# Fitting a nanobody to D-3-phosphoglycerate dehydrogenase

A β-sheet face that mixes greasy, polar and charged side chains poses a chemical problem: a binder must cover the hydrophobic patches without burying polar groups that lack partners. Here that surface belongs to D-3-phosphoglycerate dehydrogenase from an unclassified Verrucomicrobiota bacterium, and the binder is a 119-residue nanobody. All structures and binding effects below are predicted from computer models rather than measured.

Target sequence, possibly a single domain: MLINGRDVDVAAEGKLLVLENVDQPGMVGTIGTILGKDKVNIADMSLSRLSAGSTAYMVVRVDSEPSETARKEIKGHAAIKMAKFVQL

Starting nanobody: QVQLVESGGGLVQAGGSLRLSCGASGTDIFTIYWGWYRQASGKQRELVASIGSDRATSYADSVKGRFTISRDNAKNTVYLQMNSLKPEDTAVYYCKAVVVARSELNDYWGQGTQVTVSS

Computed backbone of the complex, before any changes:
């Protein structure tokens, strides 16, 4: 049986919000506030940088898809180059 | 642009082992997620194992303790070590990568590699 007609044998941790260039103080808090207003729960956050001086990426595992409004609001912050949702 | 190439499938007797590999081609890529999926004949494709950019892993209950996923970021490669194989593990195995390149995020799938476990 599918969720909304879809099979759920895929692991549930597959909802990710991917942010590029998250390198400013307070951005974790800002992202949390925006998602909280959208009623999106955060299951996990991680920050990655491939090398010193390279772009920082934040991967946020969420329990529901953020709205387009929330994604645009996040993208509107100065340093963010990409804010994309992926369902794994 | 980005292509995934699987290898390591084949025929093996129950109780045996295989190691699958999947390499991503391309430069200046950041792979946020690798997953191994499998599809047995007549069944829906299912997630077998996954590994994130932080190396956190997840496994389907049916393979826990027998399969191990790992990644080599320098080679842009993911592996699936499959031990104690059972006939019910017979399927086409696909790798999936979620990749950031040039500020774009895209999913890529391999062509699949057949794993057949004889009893």
């Amino acid at each position: 049986m599918l969720i909304n007609g879809r099979d759920v044998d895929v692991a549930a941790e597959g909802k990710l919000l991917v942010l590029e260039n998250v390198d400013q103080p307070g951005m974790v808090g800002t992202i949390g506030t925006i998602l909280g207003k959208d009623k999106v729960n955060i299951a996990d956050m991680s920050l990655s940088r491939l090398s010193a001086g390279s772009t920082a990426y934040m991967v946020v595992r969420v329990d529901s898809e953020p709205s387009e409004t929330a994604r645009k609001e996040i993208k509107g912050h100065a340093a963010i180059k990409m804010a994309k949702f992926v369902q794994l | 642009q980005v292509q995934l190439v699987e290898s390591g499938g084949g025929l093996v007797q129950a109780g045996g082992s295989l190691r699958l590999s999947c390499g991503a081609s391309g430069t200046d890529i950041f792979t946020i997620y690798w997953g191994w999926y499998r599809q047995a004949s007549g069944k829906q494709r299912e997630l077998v194992a996954s590994i994130g950019s932080d190396r956190a892993t997840s496994y389907a209950d049916s393979v826990k303790g027998r399969f191990t996923i790992s990644r080599d970021n320098a080679k842009n490669t993911v592996y699936l070590q499959m031990n104690s194989l059972k006939p019910e593990d017979t399927a086409v195995y696909y790798c999936k990568a979620v990749v950031v390149a040039r500020s774009e995020l895209n999913d890529y799938w391999g062509q699949g590699t057949q794993v057949t476990v004889s009893s």

Numbering runs sequentially along each chain, not by an antibody scheme. Every replacement is in the binder, and each mutant is made from, and compared with, the running best.

## Y33N/V98S

Binder Y33 in CDR1 packs against target L88, and binder V98 in CDR3 against target V86. Does Y33N/V98S reduce affinity for the target?

Prediction: Yes, it reduces it, and the starting design stays. No reliable pose emerges. Small polar side chains probably cover these hydrophobic residues poorly, though either replacement could be responsible.

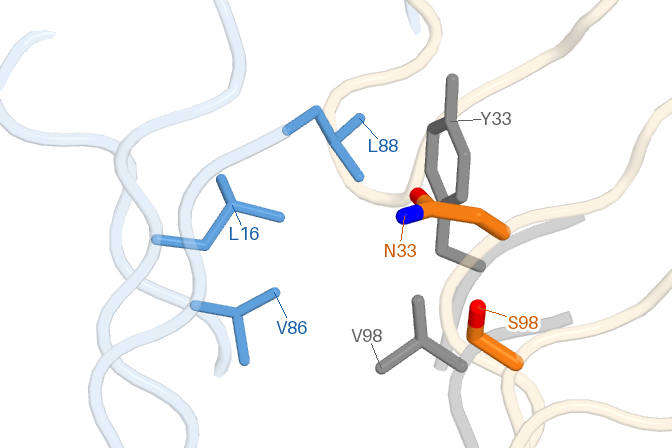
Y33N/V98S near target L16, V86 and L88, with old side chains gray, new ones orange and target residues blue. Only one of the repeated predictions is pictured each time, with dashes for its possible hydrogen bonds; the description keeps to bonds found in a majority of the models.

## S53N

Binder S53 in CDR2 only grazes target S46, S48 and V59. Does S53N damage binding?

Prediction: It doesn't; binding improves, and this mutant becomes the running best. N53 hydrogen-bonds to target S46 and packs against V59. The longer amide apparently reaches a partner that serine cannot.

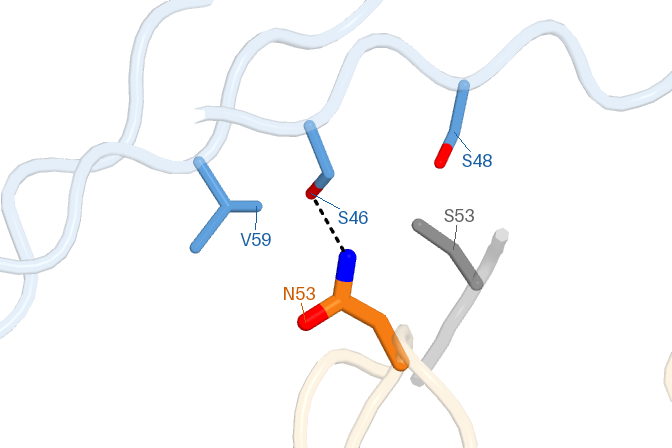
S53N beside target S46, S48 and V59.

## V100Y

Binder V100 in CDR3 rests against target Y57 and M82. Is V100Y expected to enhance or reduce affinity?

Prediction: It is expected to reduce it sharply, so valine stays. The mutant has no dependable placement, suggesting that a space suited to valine cannot hold an aromatic ring.

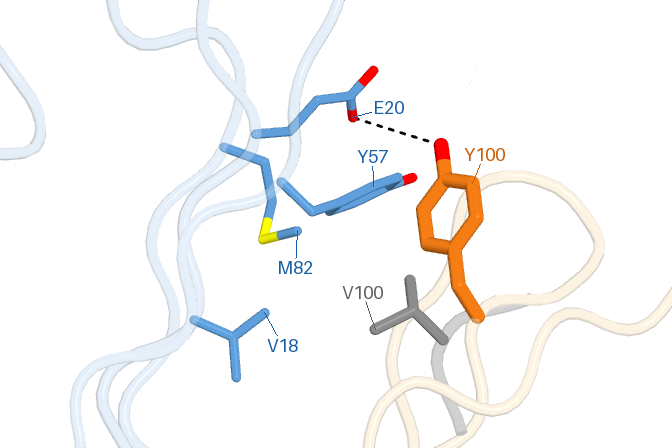
V100Y among target V18, E20, Y57 and M82.

## Y33R/T57N

Binder Y33 lies against target L88, while binder T57 in CDR2 has no steady contact. Does Y33R/T57N lower affinity?

Prediction: Yes, greatly, and the mutant is dropped. Its binding mode is uncertain. A charged arginine may be a poor neighbor for leucine, but T57N could also contribute.

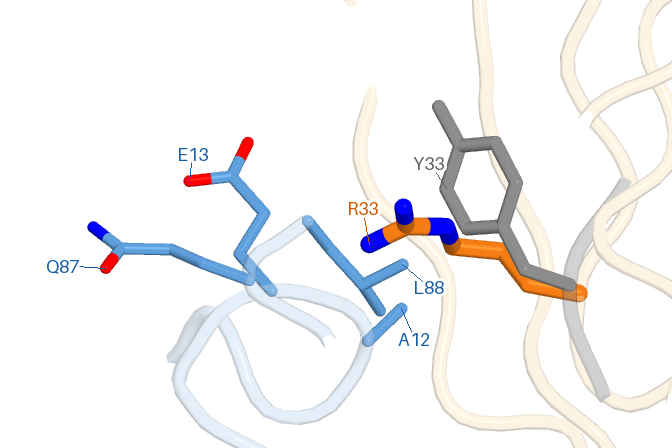
Y33R laid onto the earlier pose, near target A12, E13, Q87 and L88.

## Y33E/I51Y

This mutant places an acid at binder Y33, the partner of target L88, and a ring at CDR2's I51, which makes no lasting target contact. Is binding damaged?

Prediction: It is; binding suffers badly, and neither replacement is kept. No convincing complex forms. Glutamate may be costly to bury against leucine, and tyrosine at 51 may disturb the nanobody's own packing.

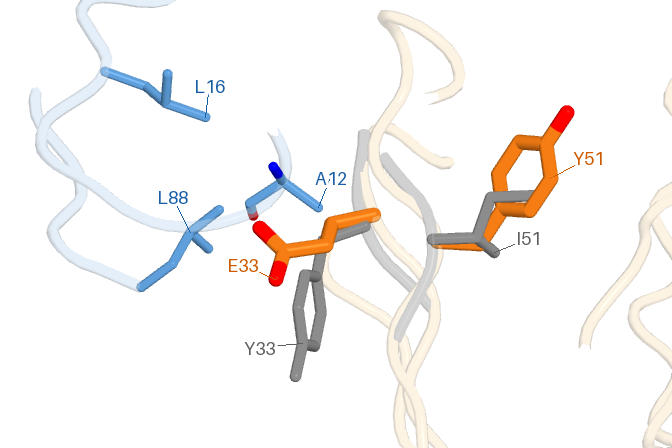
Y33E/I51Y laid onto the earlier pose, near target A12, L16 and L88.

## A56R/A101L

Neither binder A56 in CDR2 nor A101 in CDR3 touches the target consistently. Is A56R/A101L expected to be affinity-enhancing or affinity-reducing?

Prediction: It is expected to be enhancing, and both replacements join the running best. R56 forms a salt bridge with target D44, despite lying near the like charge of target R61. L101 still has no steady contact. The bridge is a plausible source of the gain, although this mutant does not separate the two replacements.

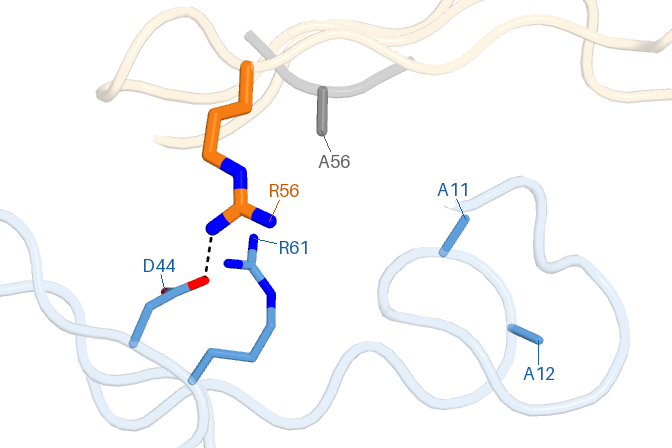
A56R near target A11, A12, D44 and R61.

## Y33F

Phenylalanine keeps the ring of binder Y33, which packs against target L88, but lacks its hydroxyl. Does Y33F reduce affinity?

Prediction: No, it leaves it about as is, and the running best retains tyrosine. F33 packs against the same leucine, so the ring seems to matter more than the hydroxyl.

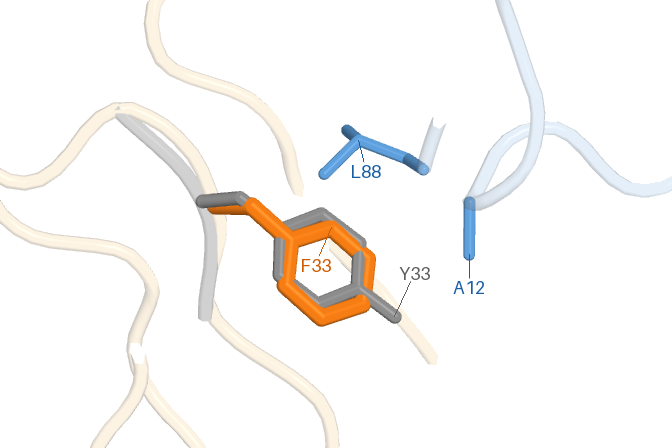
Y33F beside target A12 and L88.

## F30K/I32W

In CDR1, binder F30 lies across target S48, L50, Y57 and V59, and binder I32 meets target V18. Does F30K/I32W harm binding?

Prediction: It does, severely, and the mutant is set aside without a trustworthy pose. Lysine swaps a broad hydrophobic surface for a charge, while tryptophan may crowd the sheet. Either could explain the loss.

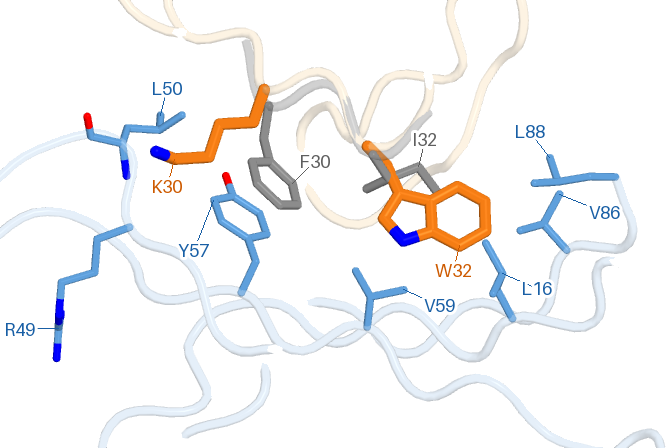
F30K/I32W laid onto the earlier pose, near target L16, R49, L50, Y57, V59, V86 and L88.

## N53L/S103G

Binder N53 now hydrogen-bonds to target S46 and S48 and packs against V59. Binder S103 in CDR3 hydrogen-bonds to target E20. Should N53L/S103G enhance or reduce affinity?

Prediction: It should reduce it greatly, so both original residues stay. The complex is no longer modelled with confidence. Neither leucine nor glycine offers a side-chain hydrogen bond, so two polar anchors are probably lost together.

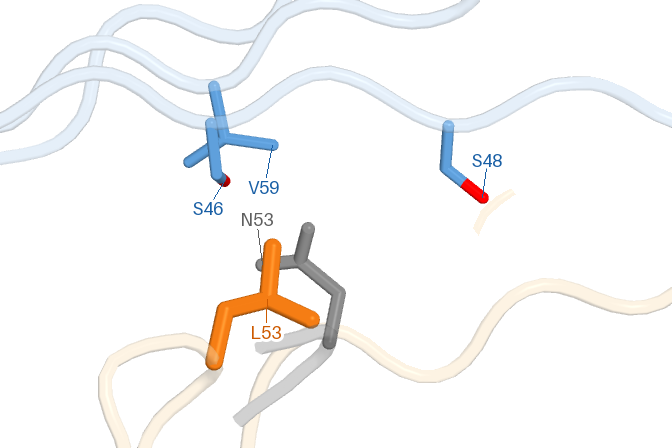
N53L beside target S46, S48 and V59.

## F30R/N53K

Binder F30 covers target S48, L50, Y57 and V59, next to N53's hydrogen bonds with target S46 and S48. Does F30R/N53K lower affinity?

Prediction: Yes, by a wide margin, and the running best stands. No clear pose is found. Two long cations over an uncharged patch probably pay to shed water with little in return, though their separate effects are unknown.

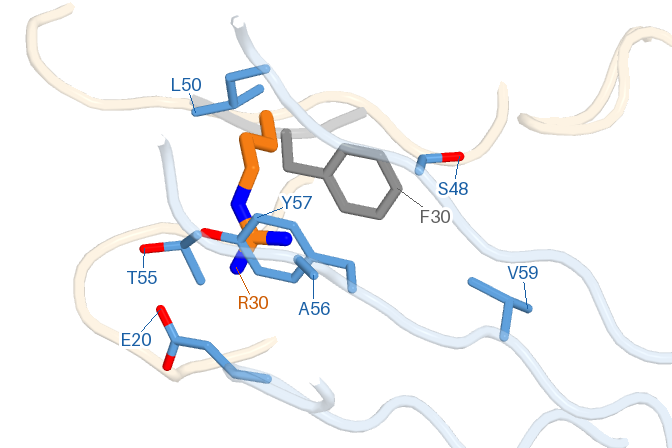
F30R laid onto the earlier pose, near target E20, S48, L50, T55, A56, Y57 and V59.

## S103R

Binder S103 uses its hydroxyl to hydrogen-bond to target E20. Does an arginine here damage binding?

Prediction: It does; binding suffers, and serine stays. R103 forms a salt bridge with target E20 and packs against E20, K81 and M82, so the contacts alone do not explain the decline. Confining a flexible cation beside target K81 may cost more than the bridge returns.

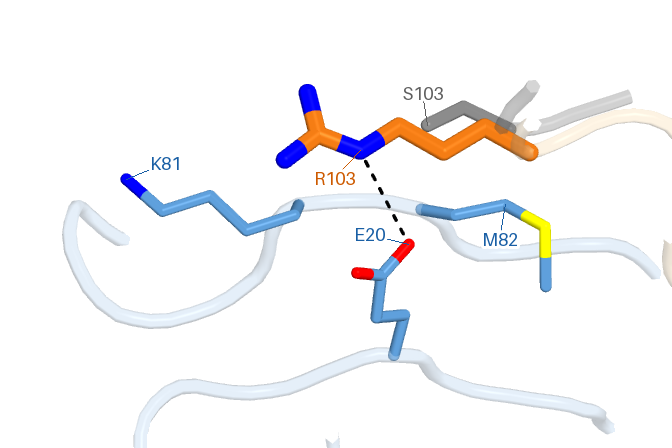
S103R among target E20, K81 and M82.

## Y33V/R56D

Binder Y33 contacts target L88, and binder R56 pairs with target D44 close to R61. Is Y33V/R56D expected to strengthen or weaken binding?

Prediction: It is expected to weaken it drastically, and the mutant is discarded. Its position on the target is unresolved. Aspartate would face another acid in target D44, and valine may be too short to replace the ring.

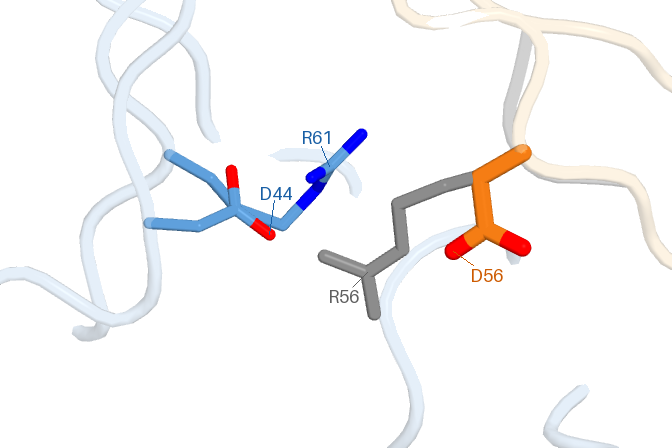
R56D laid onto the earlier pose, near target D44 and R61.

## G52L/S58K

Binder G52 and S58, both in CDR2, make no persistent target contact. Does G52L/S58K reduce affinity?

Prediction: No, it raises it, and the pair is carried forward. K58 packs against target V10, A11 and E13, while L52 brushes target E13, R61 and L88. The longer side chains seem to extend the interface, although the credit cannot be divided.

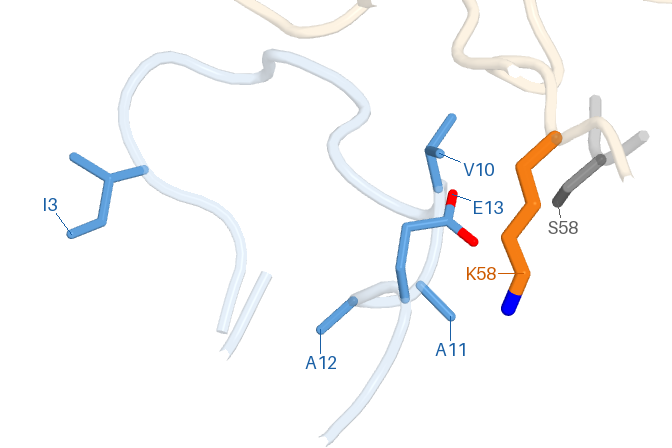
S58K near target I3, V10, A11, A12 and E13.

## F30Y/S103R

Binder F30 packs against target S48, L50, Y57 and V59, and binder S103 hydrogen-bonds to target E20. Does F30Y/S103R impair binding?

Prediction: It does, and neither replacement is adopted. Y30 hydrogen-bonds to target S48 and packs against S48 and Y57, but loses L50 and V59. R103 again bridges to target E20 and leans on K81 and M82. Since S103R alone was unfavorable earlier, F30Y cannot be blamed with certainty.

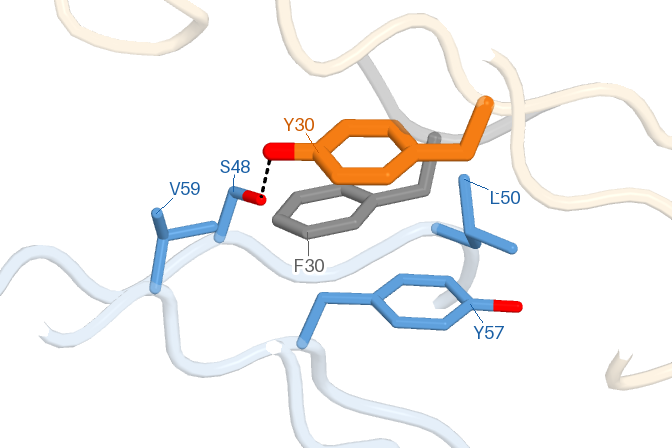
F30Y among target S48, L50, Y57 and V59.

## I32V/D54N

Binder I32 packs against target V18 and V59, while binder D54 in CDR2 just grazes target S46. Is I32V/D54N expected to enhance or reduce affinity?

Prediction: It is expected to enhance it, giving a new running best. V32 keeps the same partners, and N54 lightly touches target D44 and S46. Elsewhere, binder L52 now packs against target L16, binder K58 forms a salt bridge with target E13, and binder R56 gives up its bridge to target D44 and packs against R61. Trimming position 32, removing a negative charge near target D44, or both may let CDR2 settle differently.

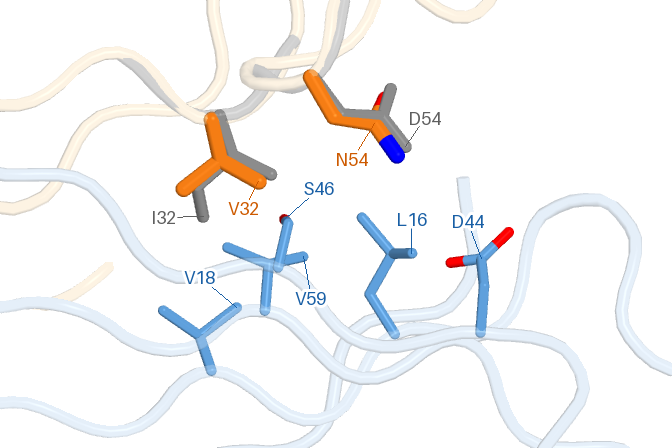
I32V/D54N near target L16, V18, D44, S46 and V59.

## V100F/S103D

Binder V100 sits against target Y57 and M82, and binder S103 hydrogen-bonds to target E20. Does V100F/S103D lower affinity?

Prediction: Yes, steeply, and the running best is unchanged. The mutant finds no credible pose. Phenylalanine probably crowds the site as tyrosine seemed to, and aspartate may repel target E20.

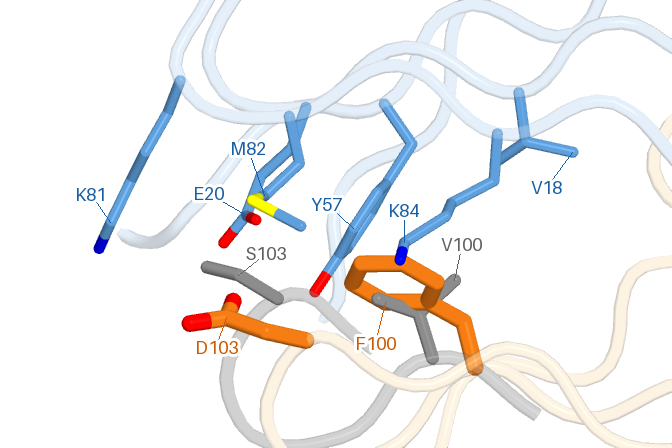
V100F/S103D near target V18, E20, Y57, K81, M82 and K84.

## N54R/R56I

Binder N54 skims target D44 and S46. Binder R56 now forms salt bridges with target D9 and E13 while packing against the like-charged R61. Does N54R/R56I damage binding?

Prediction: It does, heavily, and the mutant is not kept. R54 finds no steady partner, and I56 merely packs against target D44. Binder F30 also loses target L50, and binder K58 stops packing against target E13. An arginine at 54 apparently cannot make up for the bridges lost at 56.

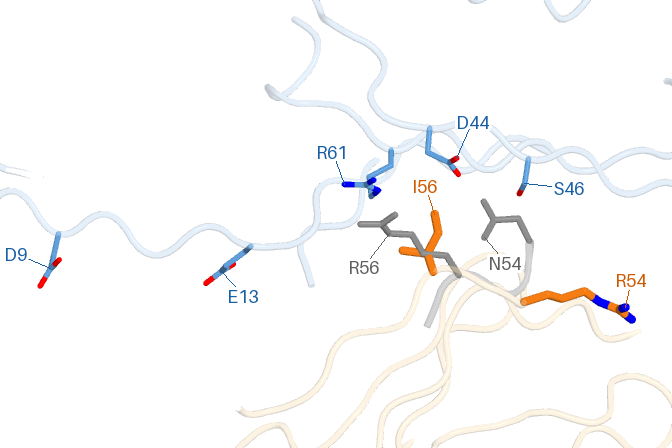
N54R/R56I near target D9, E13, D44, S46 and R61.

## R56S

Here only binder R56 changes, the residue that bridges to target D9 and E13 and lies against R61. Is R56S expected to be enhancing or reducing for affinity?

Prediction: It is expected to be reducing, so arginine stays. S56 has no stable contact, and binder L52 loses its packing against target L16. This single replacement suggests that arginine's reach and charge matter, and may help seat the rest of CDR2.

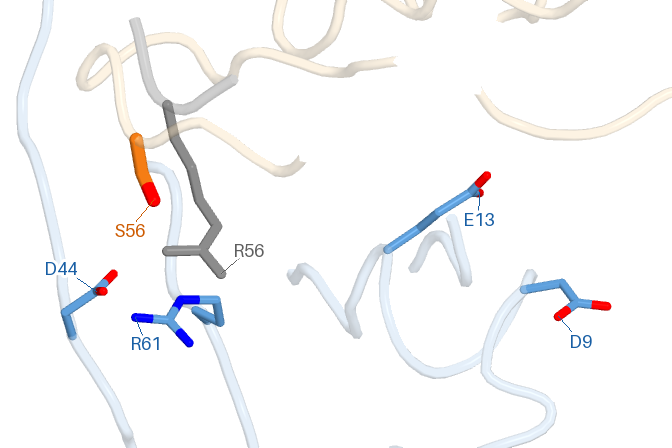
R56S near target D9, E13, D44 and R61.

## The overall best design

The best design carries I32V/G52L/S53N/D54N/A56R/S58K/A101L. It is predicted to bind far better than the starting nanobody, with a confidently modelled interface.

Its sequence: QVQLVESGGGLVQAGGSLRLSCGASGTDIFTVYWGWYRQASGKQRELVASILNNRRTKYADSVKGRFTISRDNAKNTVYLQMNSLKPEDTAVYYCKAVVVLRSELNDYWGQGTQVTVSS

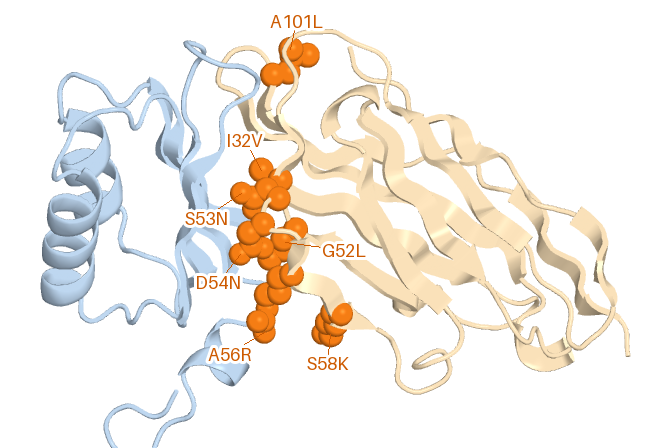
The whole final complex, with the target pale blue, the binder pale orange and side chains that differ from the start as orange spheres.

## What this target wants from a binder

The predictions favor hydrophobic side chains of matched size over the sheet. Binder F30 covers target S48, L50, Y57 and V59, while compact V32 meets target V18 and V59. Tyrosine or phenylalanine at binder position 33 suits target L88. In CDR3, V100 fits target Y57 and M82, and L105, never varied, lies against target V18, K84 and V86.

They also favor modest, neutral hydrogen-bonding groups: binder N53 for target S46 and S48, and binder S103 for target E20. Long cations are favored in CDR2, where R56 reaches target D9 and E13 and K58 pairs with E13. Nearby, binder L52 adds packing against target L16 and R61.

The predictions argue against an aromatic ring at binder position 100, arginine at 103 and loss of the arginine at 56. With less certainty, because these replacements come in pairs, they disfavor charges at 30, 33 or 53, loss of the ring at 33, tryptophan at 32, and acids at 56 or 103. A new salt bridge does not by itself ensure better predicted binding, so the side chain must also suit its surroundings.